The target is a DUF2249 domain-containing protein from Burkholderiales: MKPLACETTLALCGLEPPEPMERVLAALRTLAHDAYLRMVIDREPVPLFALLSRGGFEYEVRGPASGRYEIDIWRHG

The starting binder is a nanobody, numbered sequentially along its chain: QVQLVESGGGLVQAGGSLRLSCAASGRTSSIYQVGWFRQAPGKEREIVGAIRWDGRGRYYADSVRGRVTISRDYAQNTVYLQMNSLKPEDTAVYYCAAPLPGTGSLWRFRGGSVYWGQGTQVTVSS

Folding the sequences together gives this model.
């Protein structure tokens, strides 16, 4: 189940690869089991989704709204 | 050879809730995601949301923000669309869809190689 608490929100719009990916992965390493990470980005980060599944994460994608996607990520389990 | 059958549509009052089901059969091992779409009279078919077959990733269109949840029952090969706080503008025929393996993008069911269900009518009265 998706946790109720958002640990942090990463503002990733306007950043060039590989920085958005690096920042997300770094934040996920320390993500608490009772919280989710939110990322806001101006393109759909397709390569990330496979990494999340393999890394034991679940996610929800919303958007686009005004060119932005919101993605919430939490640990599976 | 995937077959999809929607059920659970009907008449509901505004503010109400409804759960739609999409039962998959046939070569279900080839399914990698299932999407829910709707088409109102005189409008183009639009995506409502999608779920990966493994249940770990979900997508929701902005138009249904905060009002829908998509889930999957692995034992029954069934995907659910739970809709809450229904509005008259949600009135439409709802379809589930599964792209053929290797032919679709995640959340994007373009390209014509998609299995579609027959649809289920949802009517929201004021």
């Amino acid at each position: 189940m998706k946790p109720l608490a958002c640990e942090t929100t990463l503002a990733l719009c306007g950043l060039e690869p590989p920085e958005p990916m690096e920042r997300v992965l770094a934040a996920l390493r320390t993500l608490a089991h009772d919280a989710y990470l939110r990322m806001v980005i101006d393109r759909e980060p397709v390569p990330l989704f496979a990494l999340l599944s393999r890394g034991g994460f679940e996610y929800e994608v919303r958007g686009p709204a005004s060119g932005r996607y919101e993605i919430d990520i939490w640990r599976h389990g | 050879q995937v077959q999809l059958v929607e059920s659970g549509g009907g008449l509901v009052q505004a503010g109400g809730s409804l759960r739609l089901s999409c039962a998959a059969s046939g070569r279900t091992s080839s399914i990698y995601q299932v999407g829910w779409f709707r088409q109102a009279p005189g409008k183009e078919r639009e995506i409502v949301g999608a779920i990966r077959w493994d249940g770990r990733g979900r997508y929701y269109a902005d138009s249904v923000r905060g009002r829908v949840t998509i889930s999957r029952d692995y034992a029954q090969n069934t995907v659910y669309l739970q809709m809450n706080s229904l509005k008259p503008e949600d009135t439409a025929v709802y379809y589930c869809a599964a792209p053929l393996p290797g032919t679709g993008s995640l959340w994007r069911f373009r390209g014509g190689s998609v299995y579609w269900g027959q649809g289920t009518q949802v009517t929201v009265s004021s």

The site centres on a target strand, whose Tyr59 and Val61 form backbone hydrogen bonds with binder Arg56, Arg58 and Tyr60, in and just after CDR2. The binder's CDR3 reaches a target loop at Glu44. All structures and effects on binding described here are computed, not measured.

What does valine in place of binder Asp54 do, where CDR2 just grazes target Ser53? Predicted affinity is much lower, and no reliable binding pose emerges. So slight a contact does not explain this; the aspartate may help shape its loop.

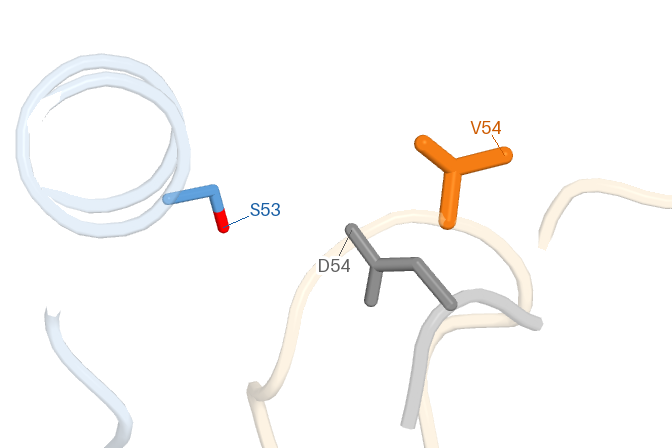
Valine (orange) in place of binder Asp54 (gray), with target Ser53 in blue. Dashes in these pictures mark polar contacts in a single prediction; some don't hold up in repeat predictions, and the text doesn't count them.

What about glutamine in place of binder Arg56, together with tryptophan in place of binder Tyr59? Besides pairing with the strand, the arginine hydrogen-bonds to the target's Ser53 backbone and rests against Glu58 and His76. The tyrosine lies on target Val61 and Gly63, bonding to the latter's backbone.

The modelled interaction gets weaker. Glutamine keeps only the strand pairing, while tryptophan bonds to target Glu44 and meets Phe49, Tyr59 and Val61. Either substitution could be responsible.

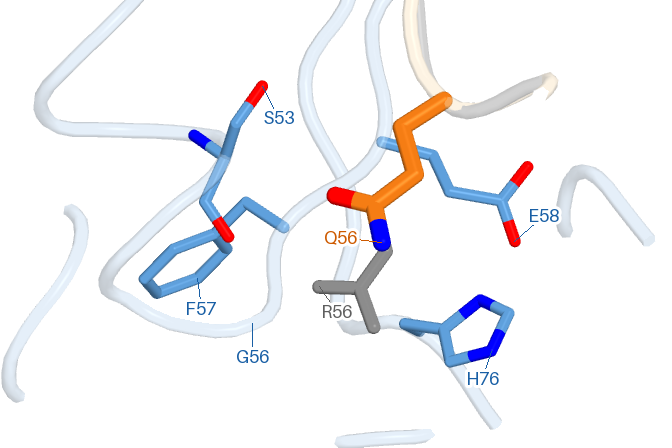
Glutamine in place of binder Arg56, with target Ser53, Glu58 and His76.

How does aspartate in place of binder Gly57 fare, where the glycine only brushes target Tyr59? It is predicted to weaken binding greatly, leaving no dependable pose. This position, between two strand-pairing residues, may lack room for a side chain.

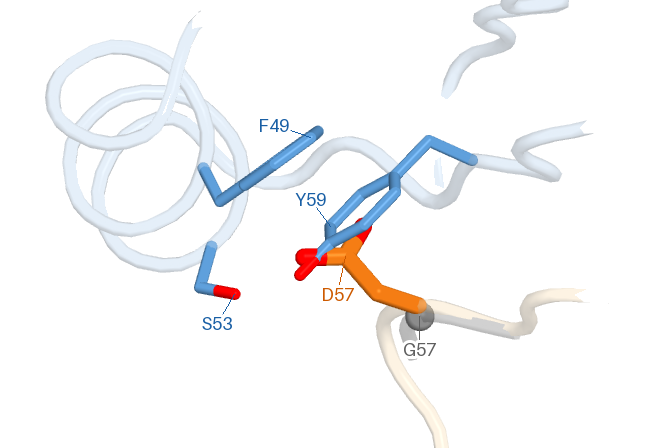
Aspartate in place of binder Gly57, overlaid on the earlier pose with target Phe49, Ser53 and Tyr59.

What follows from proline in place of binder Arg56, which contacts target Ser53, Glu58, Tyr59 and His76? Predicted affinity falls sharply, and the binder cannot be placed with confidence. Proline restricts the backbone and lacks an amide hydrogen, so it probably disrupts the strand pairing.

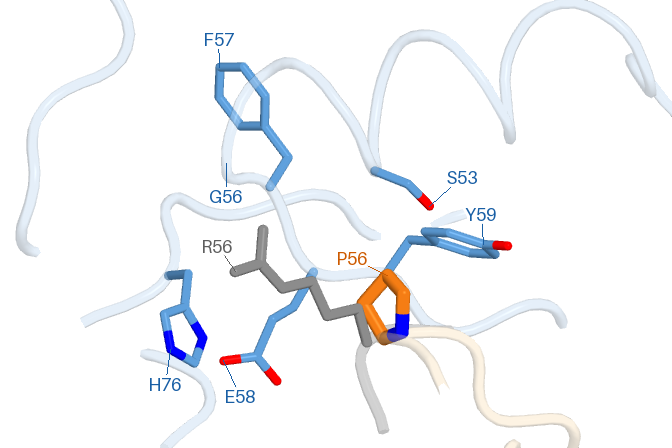
Proline in place of binder Arg56, with target Ser53, Glu58, Tyr59 and His76.

And valine in place of binder Gly57, with its faint contact to target Tyr59? This is predicted to be very harmful, and the pose is uncertain. Since a nonpolar residue fares like aspartate, charge alone is unlikely to be the problem.

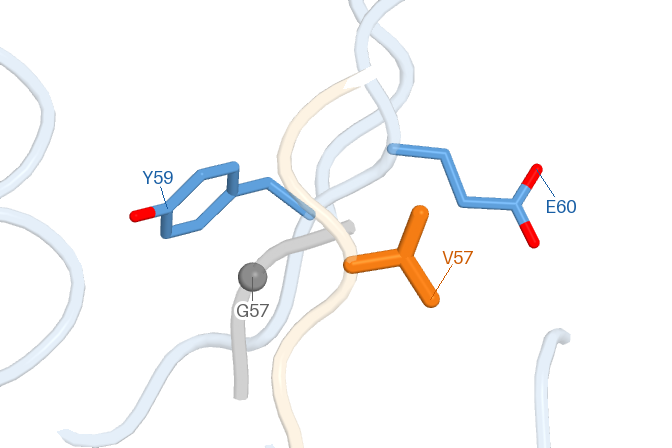
Valine in place of binder Gly57, overlaid on the earlier pose with target Tyr59 and Glu60.

What does threonine in place of that same Gly57 do beside target Tyr59? The modelled interaction gets far weaker, again without a settled pose. The binder may need a backbone conformation here that glycine adopts most easily.

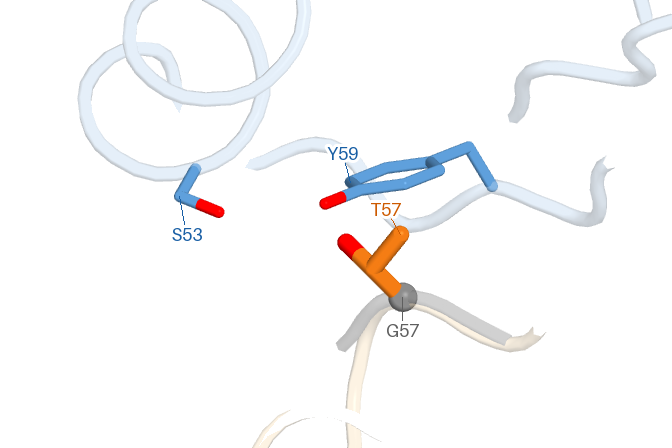
Threonine in place of binder Gly57, overlaid on the earlier pose with target Ser53 and Tyr59.

The starting sequence is still the working design. What happens in its CDR3 with leucine in place of Pro99 and glycine in place of Arg108? The proline has no lasting target contact, while the arginine forms a salt bridge with target Glu44.

Predicted affinity is higher, and both substitutions enter the working design. Neither new residue touches the target consistently, but binder Trp107 gains contact with target Tyr69, and binder Arg56 leaves target Glu58. The loop may settle more favorably, though neither substitution can be credited alone.

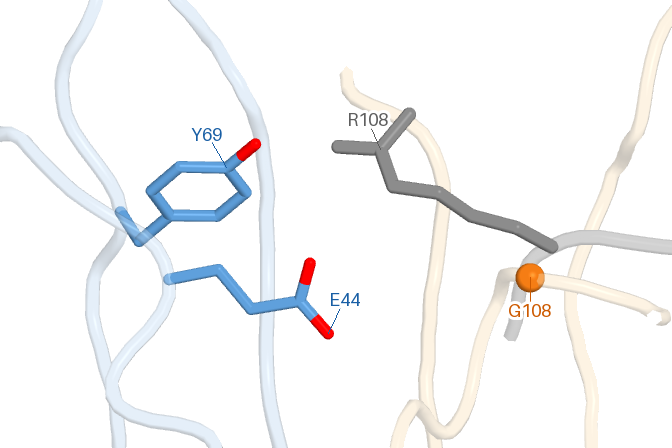
Glycine in place of binder Arg108, with target Glu44 and Tyr69.

What is the effect of phenylalanine in place of binder Leu106, which scarcely reaches target Tyr59? It is predicted to strengthen binding and is carried forward. The ring lies against target Phe49, Tyr59 and Val61, and a backbone hydrogen bond links the residue to target Glu44. Covering this hydrophobic patch probably outweighs binder Trp107's lost contact with Val61.

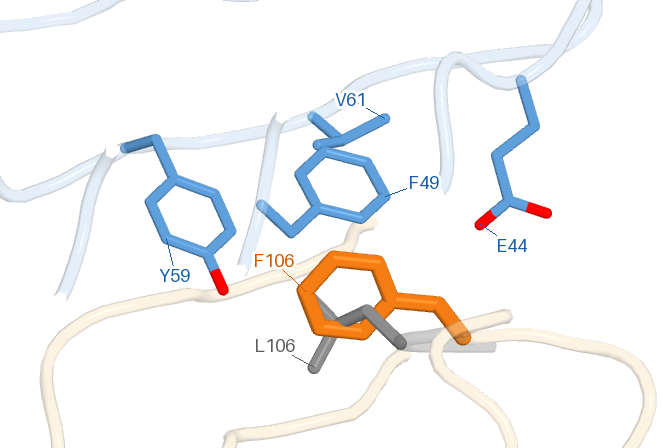
Phenylalanine in place of binder Leu106, with target Glu44, Phe49, Tyr59 and Val61.

How about histidine in place of binder Gly104, which skims target Glu44, Val46 and Phe49? The modelled interaction gets much weaker. Histidine finds no stable contact, and binder Ser105 and Phe106 lose their hydrogen bonds to Glu44, suggesting that the added bulk displaces the loop.

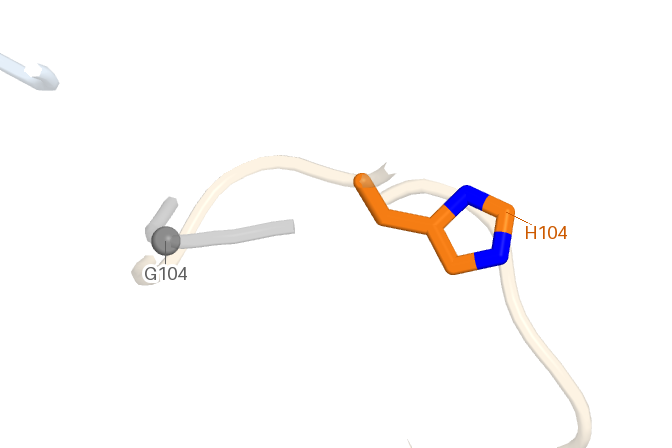
Histidine in place of binder Gly104, with the old binder overlaid on the new pose.

What comes of tyrosine in place of binder Ser105, a hydrogen-bond partner of target Glu44? Predicted affinity is far lower. Tyrosine reaches target Val46 and Phe49, but the bonds from binder positions 105 and 106 to Glu44 disappear. The added hydrophobic contact apparently cannot replace them.

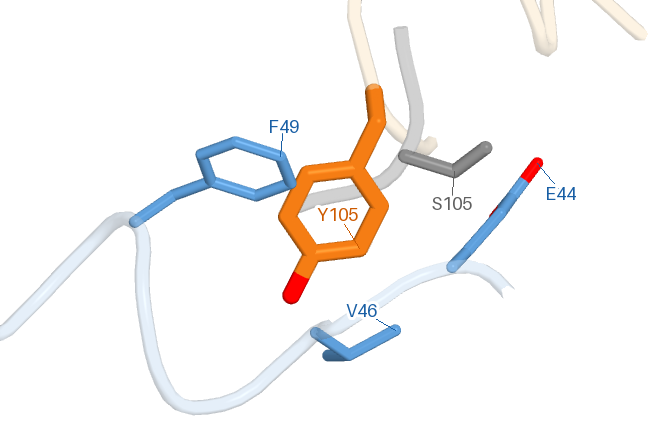
Tyrosine in place of binder Ser105, with target Glu44, Val46 and Phe49.

Binder Arg52 hydrogen-bonds to target Tyr59 in the working design, so what does glutamine in its place do? It is predicted to weaken binding substantially. The shorter side chain hardly reaches that tyrosine, and binder Ser105 and Phe106 lose their bonds to target Glu44. Arg52 may therefore help position CDR3.

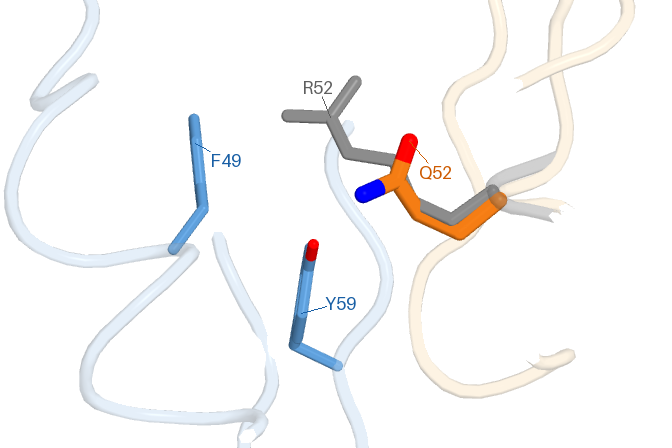
Glutamine in place of binder Arg52, with target Phe49 and Tyr59.

What of tyrosine in place of binder Trp107, which rests against target Glu44 and Tyr69? The substitution is predicted to be very harmful. Tyrosine makes only glancing contacts, while binder Phe106 loses its bond to Glu44 and its contact with target Val61. Disturbing this neighbor may be the main cost.

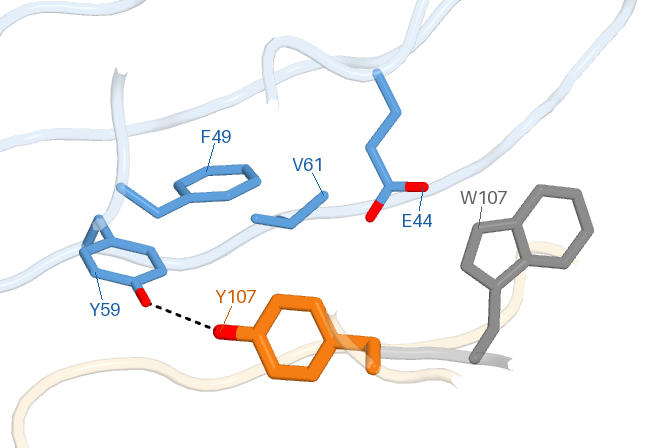
Tyrosine in place of binder Trp107, with the old binder overlaid on the new pose near target Glu44, Phe49, Tyr59 and Val61.

How does a variant fare with serine in place of binder Gly57 and lysine in place of binder Thr103, which lightly touch target Tyr59 and Val46, respectively? Predicted affinity drops steeply, and no trustworthy pose results. This fits the earlier Gly57 variants, although the lysine could also contribute.

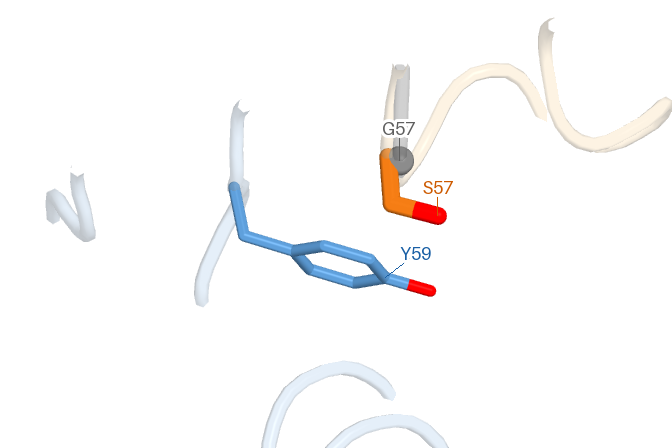
Serine in place of binder Gly57, overlaid on the earlier pose with target Tyr59.

What happens with leucine in place of binder Trp107, against target Glu44 and Tyr69? The modelled interaction gets stronger, and this variant becomes the working design. Leucine keeps only the Tyr69 contact. The contacts do not explain the gain, though a smaller side chain may fit more easily beside binder Phe106.

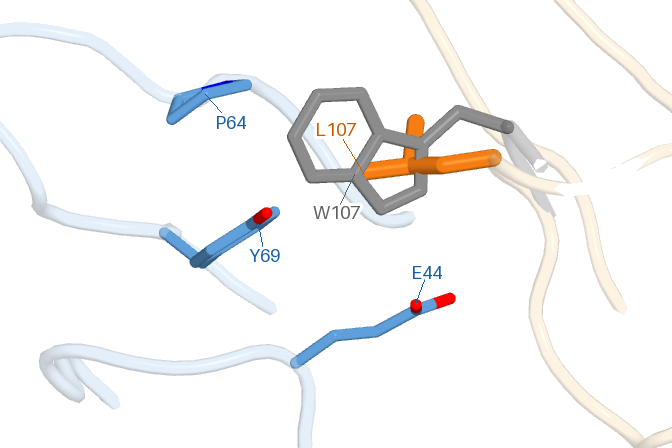
Leucine in place of binder Trp107, with target Glu44, Pro64 and Tyr69.

What does histidine in place of binder Leu107 do at that contact with target Tyr69? Predicted affinity is about the same, so leucine stays. Histidine keeps the contact and adds a hydrogen bond to Tyr69, whose value may be offset by the cost of shedding water.

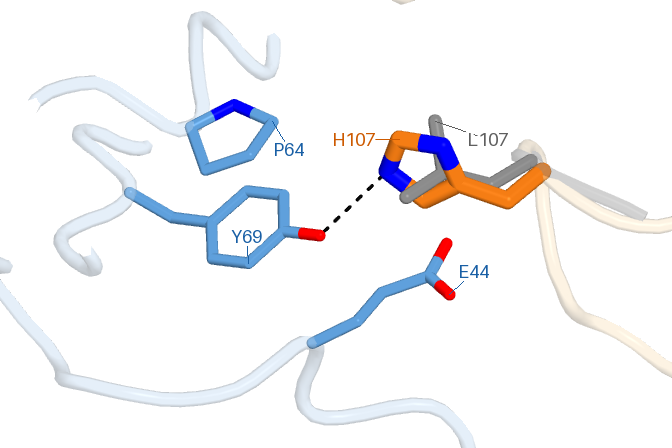
Histidine in place of binder Leu107, with target Glu44, Pro64 and Tyr69.

And threonine in place of binder Leu107, again next to target Tyr69? It is predicted to be harmless but no improvement, and is not kept. Threonine loses Tyr69 and merely grazes target Glu44, suggesting that the Tyr69 contact contributes little.

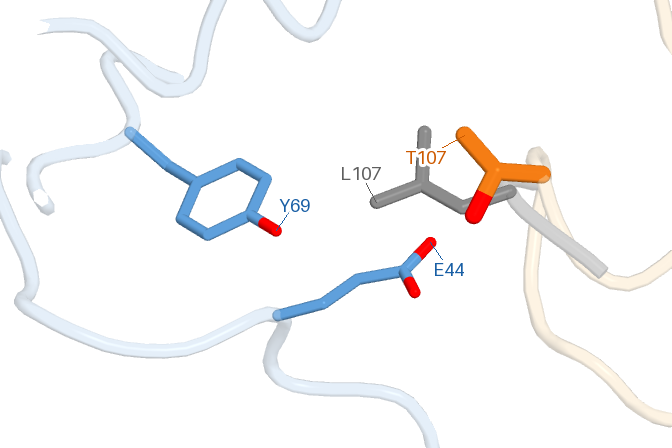
Threonine in place of binder Leu107, with target Glu44 and Tyr69.

What results from tryptophan in place of binder Tyr59, plus asparagine in place of binder Thr103? The tyrosine lies on target Val61 and Gly63 and bonds to the Gly63 backbone, while the threonine brushes target Val46.

The pair is predicted to weaken binding greatly. Both new residues preserve those contacts, so the loss is unexplained. Tryptophan here has now appeared in two unfavorable variants, but never alone.

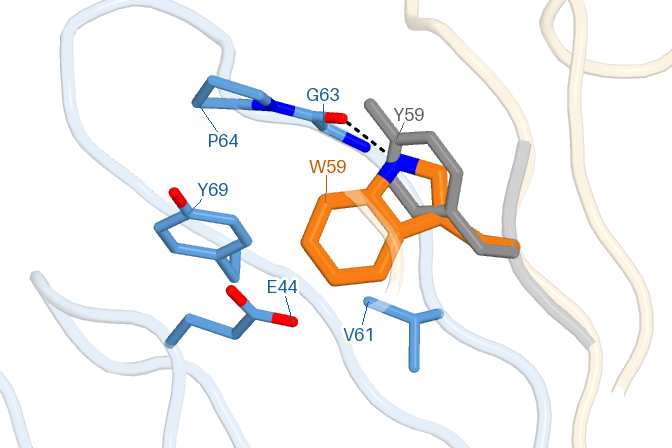
Tryptophan in place of binder Tyr59, with target Val61, Gly63 and Pro64.

How does phenylalanine in place of binder Arg56 fare, where the arginine bonds to the backbones of target Ser53 and Tyr59 and touches His76? The modelled interaction is essentially unchanged, and arginine stays. Phenylalanine keeps the strand pairing and spreads over target Ser53, Gly56, Phe57, Glu58 and His76, plausibly making up for the lost Ser53 bond.

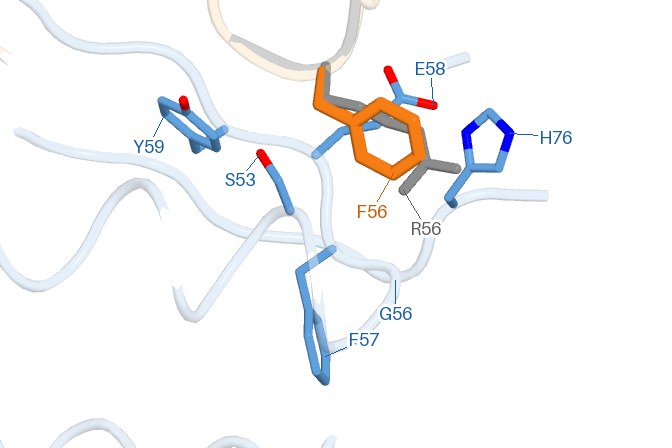
Phenylalanine in place of binder Arg56, with target Ser53, Gly56, Phe57, Glu58 and His76.

What about leucine in place of binder Arg52, which now only skims target Phe49 and Tyr59? Predicted affinity is lower. Leucine's contacts with target Ser53 and Tyr59 are similarly faint, so, as with glutamine, the loss may reflect a supporting role for arginine.

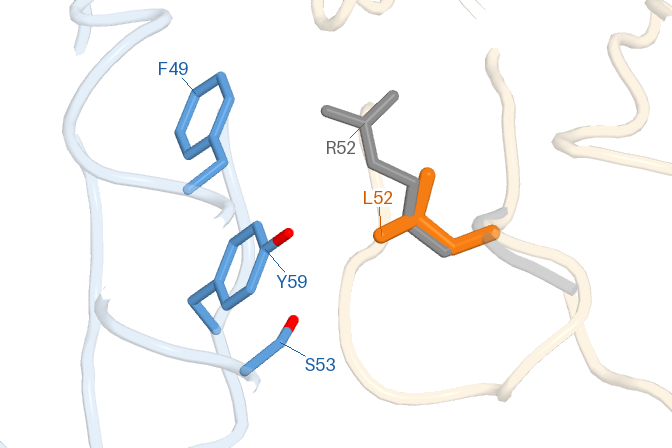
Leucine in place of binder Arg52, with target Phe49, Ser53 and Tyr59.

The best design overall carries leucine in place of Pro99, phenylalanine in place of Leu106, leucine in place of Trp107 and glycine in place of Arg108. Its modelled interaction is far stronger than the starting binder's.

Its sequence is: QVQLVESGGGLVQAGGSLRLSCAASGRTSSIYQVGWFRQAPGKEREIVGAIRWDGRGRYYADSVRGRVTISRDYAQNTVYLQMNSLKPEDTAVYYCAALLPGTGSFLGFRGGSVYWGQGTQVTVSS

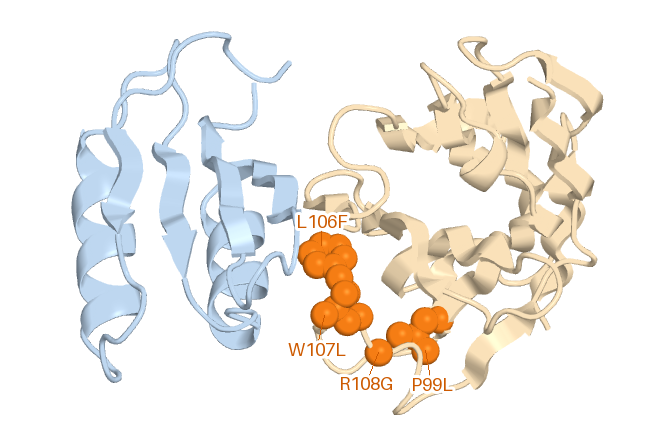
The final complex, with the target pale blue, the binder pale orange and the substituted side chains as orange spheres.

Against this target, the predictions favor a binder whose positions 56, 58 and 60 pair backbone to backbone with target Tyr59, Val61 and Gly63. Alongside, binder Tyr59 covers target Val61 and Gly63, and binder Arg58 and Arg65 form salt bridges with target Glu58 and Glu70. Binder position 56 accepts arginine or phenylalanine but not proline, while Gly57, Asp54 and Arg52 are best retained despite their sparse contacts.

In the binder's CDR3, the predictions favor phenylalanine at 106 on the target patch of Phe49, Tyr59 and Val61, with Ser105 and the backbone at 106 bonding to target Glu44. Leucine, histidine and threonine serve about equally at 107, and Leu99 and Gly108 are supported only as a pair. They disfavor bulky replacements for Gly104 or Ser105, and tyrosine at 107, each of which costs hydrogen bonding to Glu44.